The binder covers a stretch of β-strands on an extradiol dioxygenase from Bacteroidota, together with a loop between two of those strands, the side of a helix and a segment near the N-terminus. All structures and binding effects described here are computed predictions, and none has been measured at the bench.

Target sequence: MATNIPKQYNRIMPYLILKDARDFLRFMERVFDAQEQLIVPGENGGIMHGELRIGDDTVIMFAEASDQFTVMNAGLYIHVEDADTTYEKALQAGAKTVPGQEPSDKDYGRTCGVKDPFGNTWWITAVSQ

Starting antibody Fv: VH: QVQLQESGPGLVKPSETLSLTCTVSGFTHPITLDHWVRQAPGKGLEWLGVIYNEETKFYNTPFTSRLTISVDTSKNQFSLKLSSVTAADTAVYYCARTEPSEVKHWGQGTLVTVSS VL: EIVLTQSPDFQSVTPKEKVTITCRASQSVDDYLHWYQQKPDQSPKLLIKHASKLMSGIPSRFSGSGSGTDFTLTINSLEAEDAATYYCQQTFDPPLTFGQGTKLEIK

Modelled complex:
Amino acid sequence: MATNIPKQYNRIMPYLILKDARDFLRFMERVFDAQEQLIVPGENGGIMHGELRIGDDTVIMFAEASDQFTVMNAGLYIHVEDADTTYEKALQAGAKTVPGQEPSDKDYGRTCGVKDPFGNTWWITAVSQ
Amino acid sequence: QVQLQESGPGLVKPSETLSLTCTVSGFTHPITLDHWVRQAPGKGLEWLGVIYNEETKFYNTPFTSRLTISVDTSKNQFSLKLSSVTAADTAVYYCARTEPSEVKHWGQGTLVTVSS
Amino acid sequence: EIVLTQSPDFQSVTPKEKVTITCRASQSVDDYLHWYQQKPDQSPKLLIKHASKLMSGIPSRFSGSGSGTDFTLTINSLEAEDAATYYCQQTFDPPLTFGQGTKLEIK
């Protein structure tokens, strides 16, 4: 049985509701090389509905928080080519290290944890050879 | 191969309501922005409005009291109604659709003349 | 409302020459500025999205630059088929306004 999924989407897509959603888009572009897929603009440069893409297989949806739709953030696990480089980009973009989760070697690879300025937690892993 | 086609009367009398439908055929995306744009003879492009869904629409300021944009997802159509028209509303009317990855599709345009 | 002012309104140009068209926004639109080409009796055609990203199938002689309030469309070596009217549009904040247009003619 095959599920019909639009070619621009995934079976599951996180939907985040965040304060300063345009800054979140810039953070994702800088830190994870995300690309904008769709922006439904809101008033005063806000984002009513946003979509970003990482690589060819991941879409994250997001929107600006409001009185009616309050913040909904997430914990997200992401695979990257170089955990140290991604970690440094995240810190430069305003993320903070999760205590005790500086980049370190594990059996499965090199990993770290950061909390972005929007309240999301990212576990960043480069899987070892 | 998404295609958009405007349809509706080409002649409308002053003070009446201009009504157009855009029919979308081919593959369609579940989340889109649907626009109406017009161009008076010899003039530039004028953005009229956009609809994301029935709760989220934006109209150009001069048209907020006269313009209604609606969507019928069951027919893959969206529509424009412009009330109380005058000769100044004579224009070619275009529908357009924005899809994810900034894919933009335009209709061919339809001339609507407002005349007695 | 964000007003886009294009310059020039009209330009007559010799083939093979470089053409520059500017668009100035009344307030920042970040990079949400797009360029359209419209030939007589045709629908507008998107040339460049997000200030500088060339659309698929558009010749490489077209390029765009700028961010914030000042944007430029460049045609490096004009060809006869480039005779058209060019519009900028911003999509940062509704209403999603167009510039007044720049008409290019070939000498």

Binder residues carry H: for the heavy chain or L: for the light chain, and target residues have no prefix. Numbering runs sequentially along each chain and follows no antibody scheme. A script picks the mutations, and each mutant is built from and compared with the parent, the best design so far.

At the start, CDR-H1 lies against P6, Q8 and Y9, while H:I31, H:L33 and H:Y52 cover V40 and H49. CDR-H3 meets the strand at Q37. The light chain offers aspartates to R26 and hydrogen bonds to E36, and its CDR-L3 follows the segment from P41 to G45.

Mutation: H:I31->F/H:P100->F | predicted binding: weakened relative to the parent. H:F31 keeps the isoleucine's contact with H49 and also reaches M61, and H:F100 lies against Q8 and Q37 as the proline does. Nearby, H:S101 gains contact with E36, and H:E102 no longer sits close to that like charge. These changes look harmless or helpful, so the contacts do not explain the loss, and neither substitution can be blamed alone.

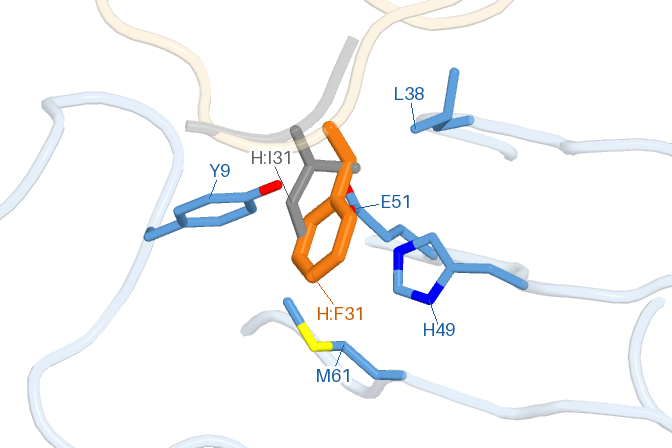
H:I31->F near Y9, L38, H49, E51 and M61, with the old side chain gray, the new one orange and target residues blue. In every panel, a dashed line is a polar contact in that particular model; the text counts only contacts that most of the models share.

With H:Y52->F applied, binding to the target is predicted to be maintained. The ring rests on V40 and H49 with or without its hydroxyl, which suggests that the aromatic surface is the useful part of this CDR-H2 residue. Elsewhere, packing of H:H29 on Q8 and of L:D93 on N44 lapses, and L:D31 comes close to the like charge of E36. The parent stays.

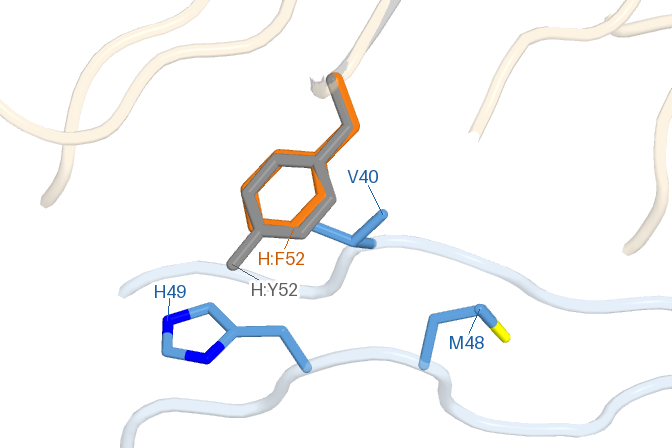
H:Y52->F beside V40, M48 and H49.

Annotation for the binder: H:L33->N is expected to make it bind the target far worse. In the parent, this CDR-H1 leucine makes a nonpolar contact with V40. The mutant cannot be placed reliably on the target, so it has no new contacts to read. Asparagine is similar in size, but its amide needs hydrogen-bond partners that a valine side chain cannot supply, a likely reason for the loss. The leucine is kept.

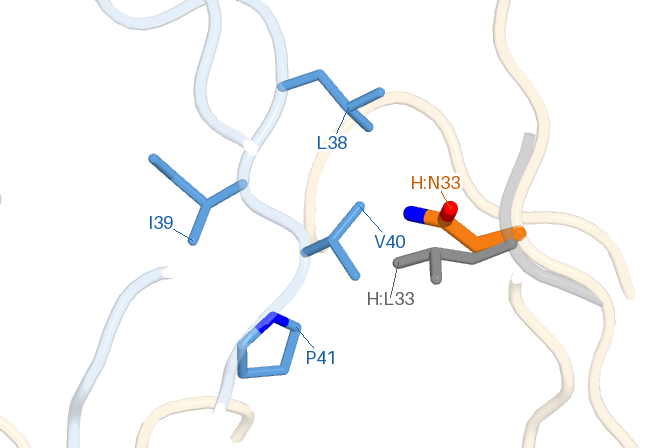
H:L33->N overlaid on the parent's pose, with L38, I39, V40 and P41.

Note on H:F58->R: computed binding stays put. The CDR-H2 phenylalanine lies over G42, whereas the arginine only grazes M48. Giving up the ring carries no clear cost, so this contact appears dispensable while the rest of the loop is intact. The mutation is not carried forward.

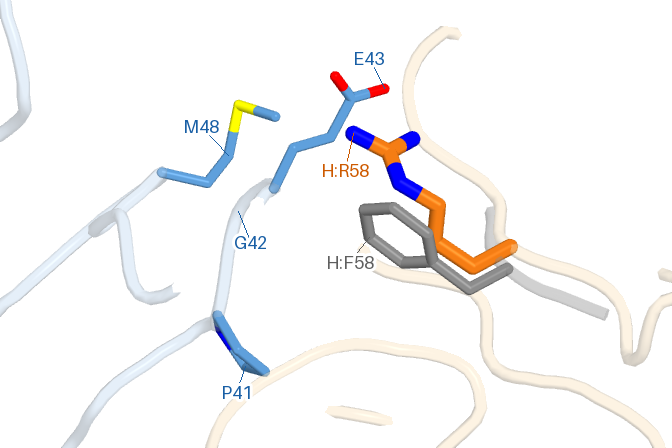
H:F58->R with P41, G42, E43 and M48.

Introduce L:P94->M and what you get is a predicted improvement in binding. The CDR-L3 proline touches P41 alone, while methionine covers both P41 and G42 and forms a main-chain hydrogen bond with G42. Replacing proline frees a backbone NH and relaxes the local geometry, so the gain may owe as much to the backbone as to the side chain. H:F58 also picks up M48 and L:D93 picks up E43, though L:Y32 loses its hydrogen bond to R22. This mutant becomes the parent.

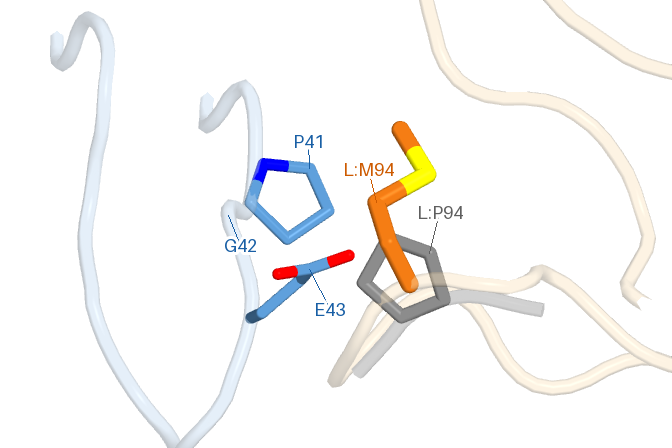
L:P94->M alongside P41, G42 and E43.

Mutation: L:F92->D | predicted binding: greatly weakened relative to the parent. The CDR-L3 phenylalanine leans on R22 in the target helix, and with aspartate there is no trustworthy bound arrangement. An acid beside an arginine may look attractive, but arginine also offers a flat guanidinium face and an aliphatic stem. A ring can cover these, and a short, strongly hydrated carboxylate probably cannot. L:F92 stays.

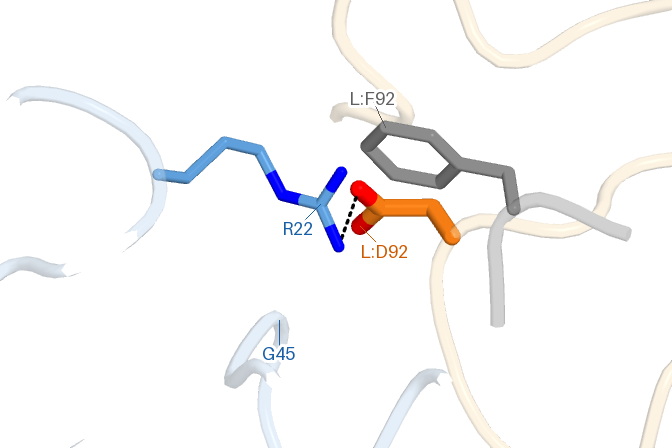
L:F92->D with R22 and G45.

With L:T91->Y applied, modelled binding holds at about the same level. Threonine and tyrosine both make only marginal contact with P41, so the larger side chain adds little at the interface. H:Y52 trades V40 for M48 and L:H50 gains a hydrogen bond to E36, with no evident net benefit. The threonine is retained.

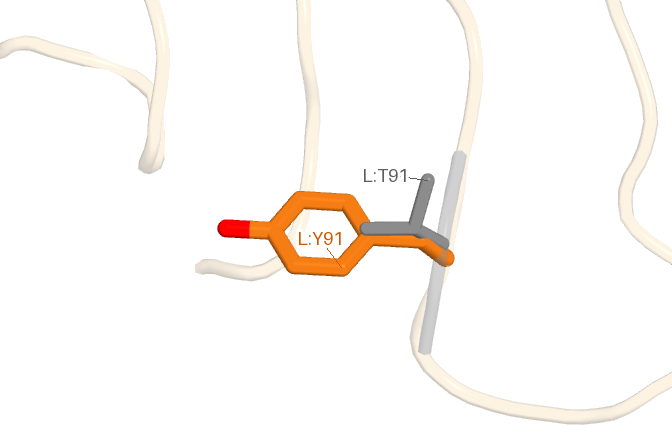
L:T91->Y in close-up.

Annotation for the binder: H:Y52->F/L:H50->K is predicted to make it bind the target better. In the parent, L:H50 of CDR-L2 only brushes E36. Lysine, longer and reliably positive, forms a salt bridge with it. H:F52 keeps V40 and H49 and adds M48, and H:F58 settles against G42. Since H:Y52->F alone is neutral in the starting design, the salt bridge is the likelier source of the gain, although the lysine is not tested by itself. Both mutations pass into the new parent.

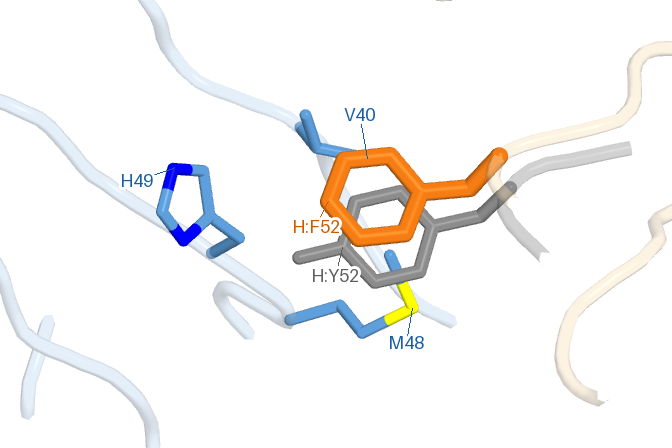
H:Y52->F, one mutation of the pair, with V40, M48 and H49.

Note on L:D93->A/L:M94->P: expected binding stays about where it is. Alanine gives up the aspartate's hydrogen bonds to the backbone of N44 and G45 and merely skims the loop. Proline still covers P41 and G42 but loses the main-chain bond. H:F52 and H:F58 both leave M48, while new contacts join L:Y32 to R22, L:F92 to G45 and H:P100 to Y9. These may offset the losses, which suggests that the advantage of L:M94 depends on its surroundings. The parent keeps L:D93 and L:M94.

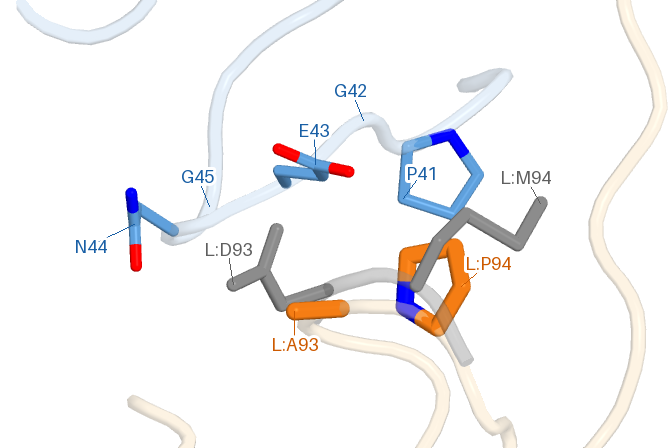
L:D93->A/L:M94->P along the target segment from P41 to G45.

Introduce H:F52->S/H:F58->V and the result is a steep decline in predicted binding. Between them, the parent's rings cover V40, G42, E43, M48 and H49. Serine holds no lasting contact, and valine scarcely reaches E43 and M48. The disruption extends to CDR-H3, where H:P100 leaves Q8 and Q37 and H:S101 loses its backbone bond to Q37. Bulk in CDR-H2 plausibly helps seat the whole heavy chain. The earlier tolerance of H:F58->R points toward position 52, but valine is a different substitution and the effects are not separated. Both rings stay.

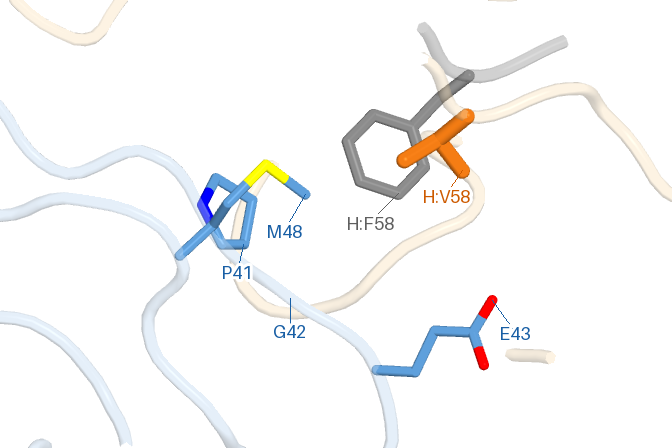
H:F58->V, one mutation of the pair, with P41, G42, E43 and M48.

Mutation: L:L96->R | computed binding: much weaker than the parent's. The leucine has only a glancing contact with P41, yet the arginine mutant yields no dependable model of the complex. This end of CDR-L3 usually lies where the two variable domains meet, so a long charged side chain may be poorly solvated or may distort the binding site. The target contacts alone do not settle the matter. The mutant is set aside.

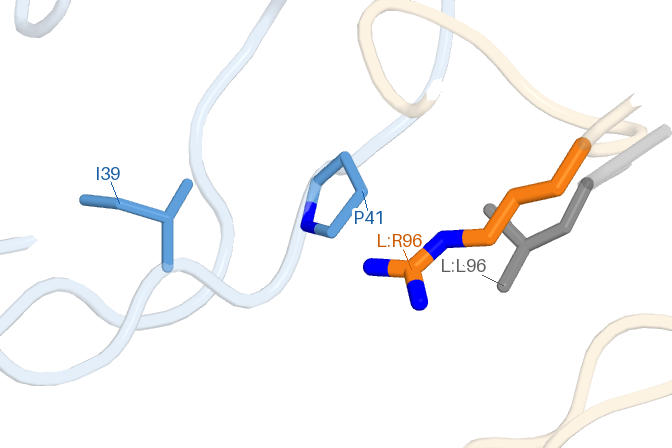
L:L96->R near I39 and P41.

With H:H29->Y/H:T56->G applied, binding is expected to be maintained. Tyrosine loses the histidine's hydrogen bond to Q8 but still lies against that residue and extends to P6. Glycine gives up most of the threonine's contact with M48, and H:F58 slips off G42. The effects may each be small, or they may cancel. Neither mutation is kept.

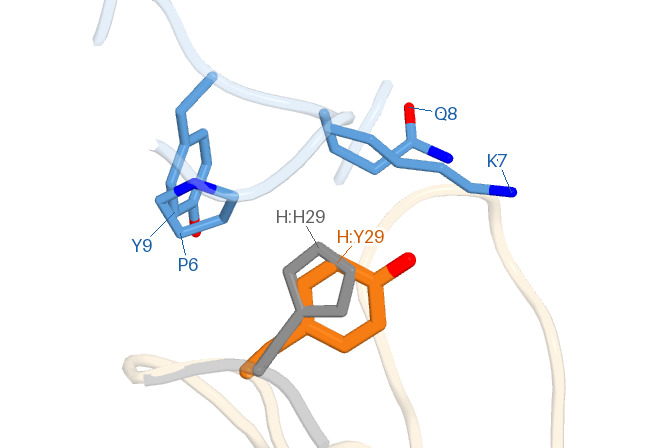
H:H29->Y, one mutation of the pair, beside P6, K7, Q8 and Y9.

Annotation for the binder: in the prediction, H:H29->L makes it bind the target much as before. Leucine, like tyrosine, exchanges the hydrogen bond to Q8 for packing across P6 and Q8. The target's N-terminal segment seems to accept quite different side chains here, with no particular need for the polar bond. The histidine remains.

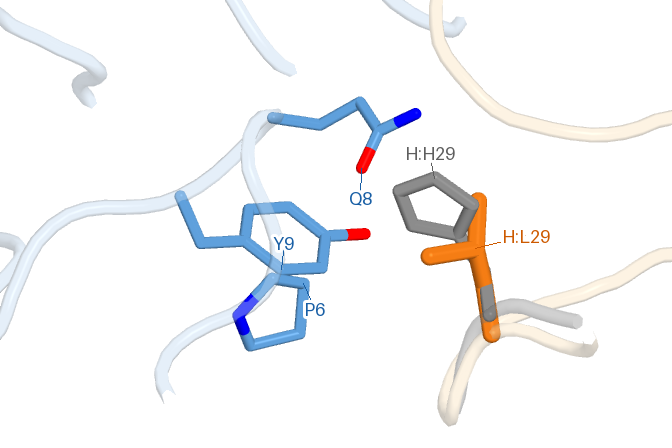
H:H29->L beside P6, Q8 and Y9.

Note on L:T91->V: modelled binding stays put. Valine replaces the threonine hydroxyl with a methyl group and remains at the fringe of P41. Taken with the tyrosine mutant, this suggests that neither size nor polarity counts for much at this position. The parent is unchanged.

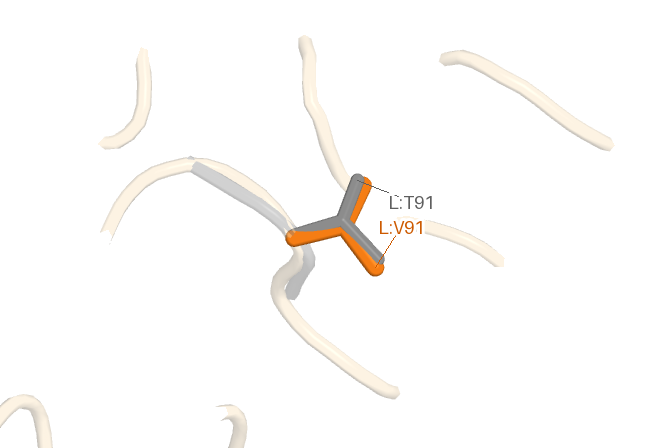
L:T91->V in close-up.

Introduce H:P100->G and what you get is an improvement in computed binding. The proline's packing against Q8 and Q37 gives way to main-chain hydrogen bonds from glycine to Q37 and I39. H:S101 releases its own backbone bond to Q37, hydrogen-bonds to E36 and rests on I39. Farther off, L:F92 gains G45, H:F58 loses G42, and the salt bridge from L:D30 to R26 opens.

With a free NH and no side chain, glycine probably lets CDR-H3 pair closely with the target strand. Phenylalanine also has an NH but makes no such bonds in the earlier double mutant, so small size or flexibility seems to matter as well. This mutant becomes the parent.

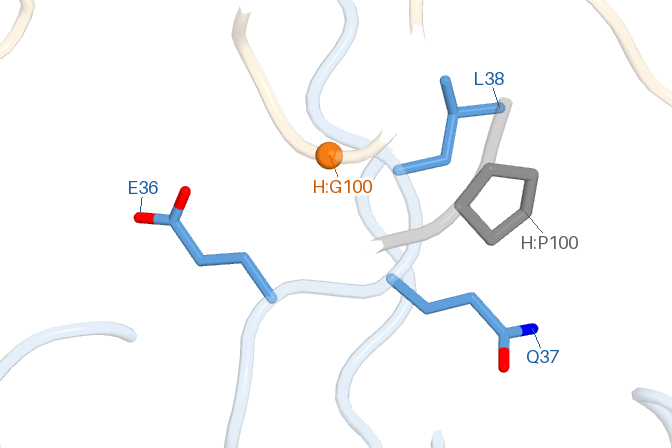
H:P100->G with E36, Q37 and L38, the previous binder overlaid on the mutant's pose.

Mutation: H:L33->F | predicted binding: weakened relative to the parent. Phenylalanine keeps the contact with V40 and reaches P41, while H:F58 loses E43. The ring may be too bulky to fit without disturbing its neighbours. Read together with the asparagine mutant, this suggests a site that needs both nonpolar character and something close to leucine's shape. The leucine stays.

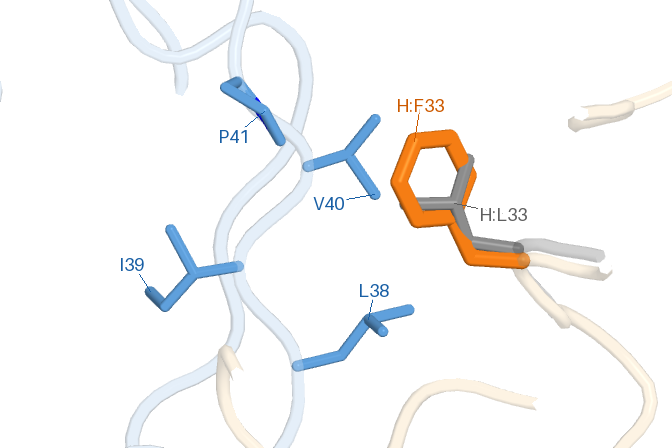
H:L33->F with L38, I39, V40 and P41.

With H:T28->I applied, binding to the target is predicted to be about the same. This CDR-H1 threonine is only just within reach of Q8, and isoleucine makes no consistent contact at all. The position appears too peripheral for added hydrophobic surface to help, and the mutation is not kept.

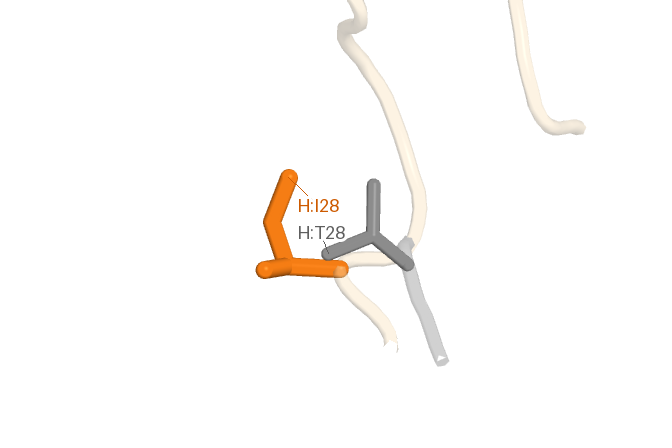
H:T28->I in close-up.

The best design overall carries H:Y52->F/H:P100->G/L:H50->K/L:P94->M. It is predicted to bind far better than the starting Fv, and its interface is modelled with confidence.

Final sequence: VH: QVQLQESGPGLVKPSETLSLTCTVSGFTHPITLDHWVRQAPGKGLEWLGVIFNEETKFYNTPFTSRLTISVDTSKNQFSLKLSSVTAADTAVYYCARTEGSEVKHWGQGTLVTVSS VL: EIVLTQSPDFQSVTPKEKVTITCRASQSVDDYLHWYQQKPDQSPKLLIKKASKLMSGIPSRFSGSGSGTDFTLTINSLEAEDAATYYCQQTFDMPLTFGQGTKLEIK

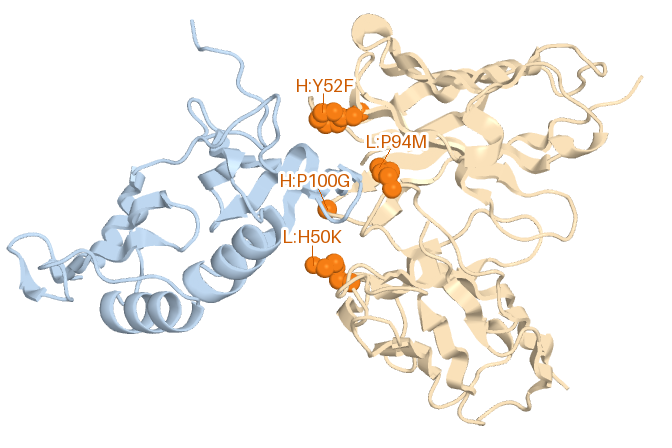
The whole final complex, with the target pale blue, the binder pale orange and the side chains that differ from the start as orange spheres.

The predictions favor a binder that pairs with this target's exposed backbone. Glycine at H:100 allows main-chain bonds to Q37 and I39, and methionine at L:94 makes one to G42. Proline lacks these bonds at both positions, although it is tolerated at L:94 when accompanied by L:A93. Around E36, the favored arrangement is a positive side chain at L:50, supported by hydrogen bonds from L:Y32 and H:S101, while the acidic L:D31 pairs with R26.

For packing, the predictions favor a medium-sized aliphatic residue at H:33 against V40, an aromatic ring at H:52 over V40, M48 and H49, and another at L:92 against R22. H:28, H:29 and L:91 tolerate the substitutions tried, and H:58 accepts arginine. The changes to avoid are a polar or oversized residue at H:33, an acid at L:92, arginine at L:96, shrinking H:52 and H:58 together, and placing phenylalanines at both H:31 and H:100.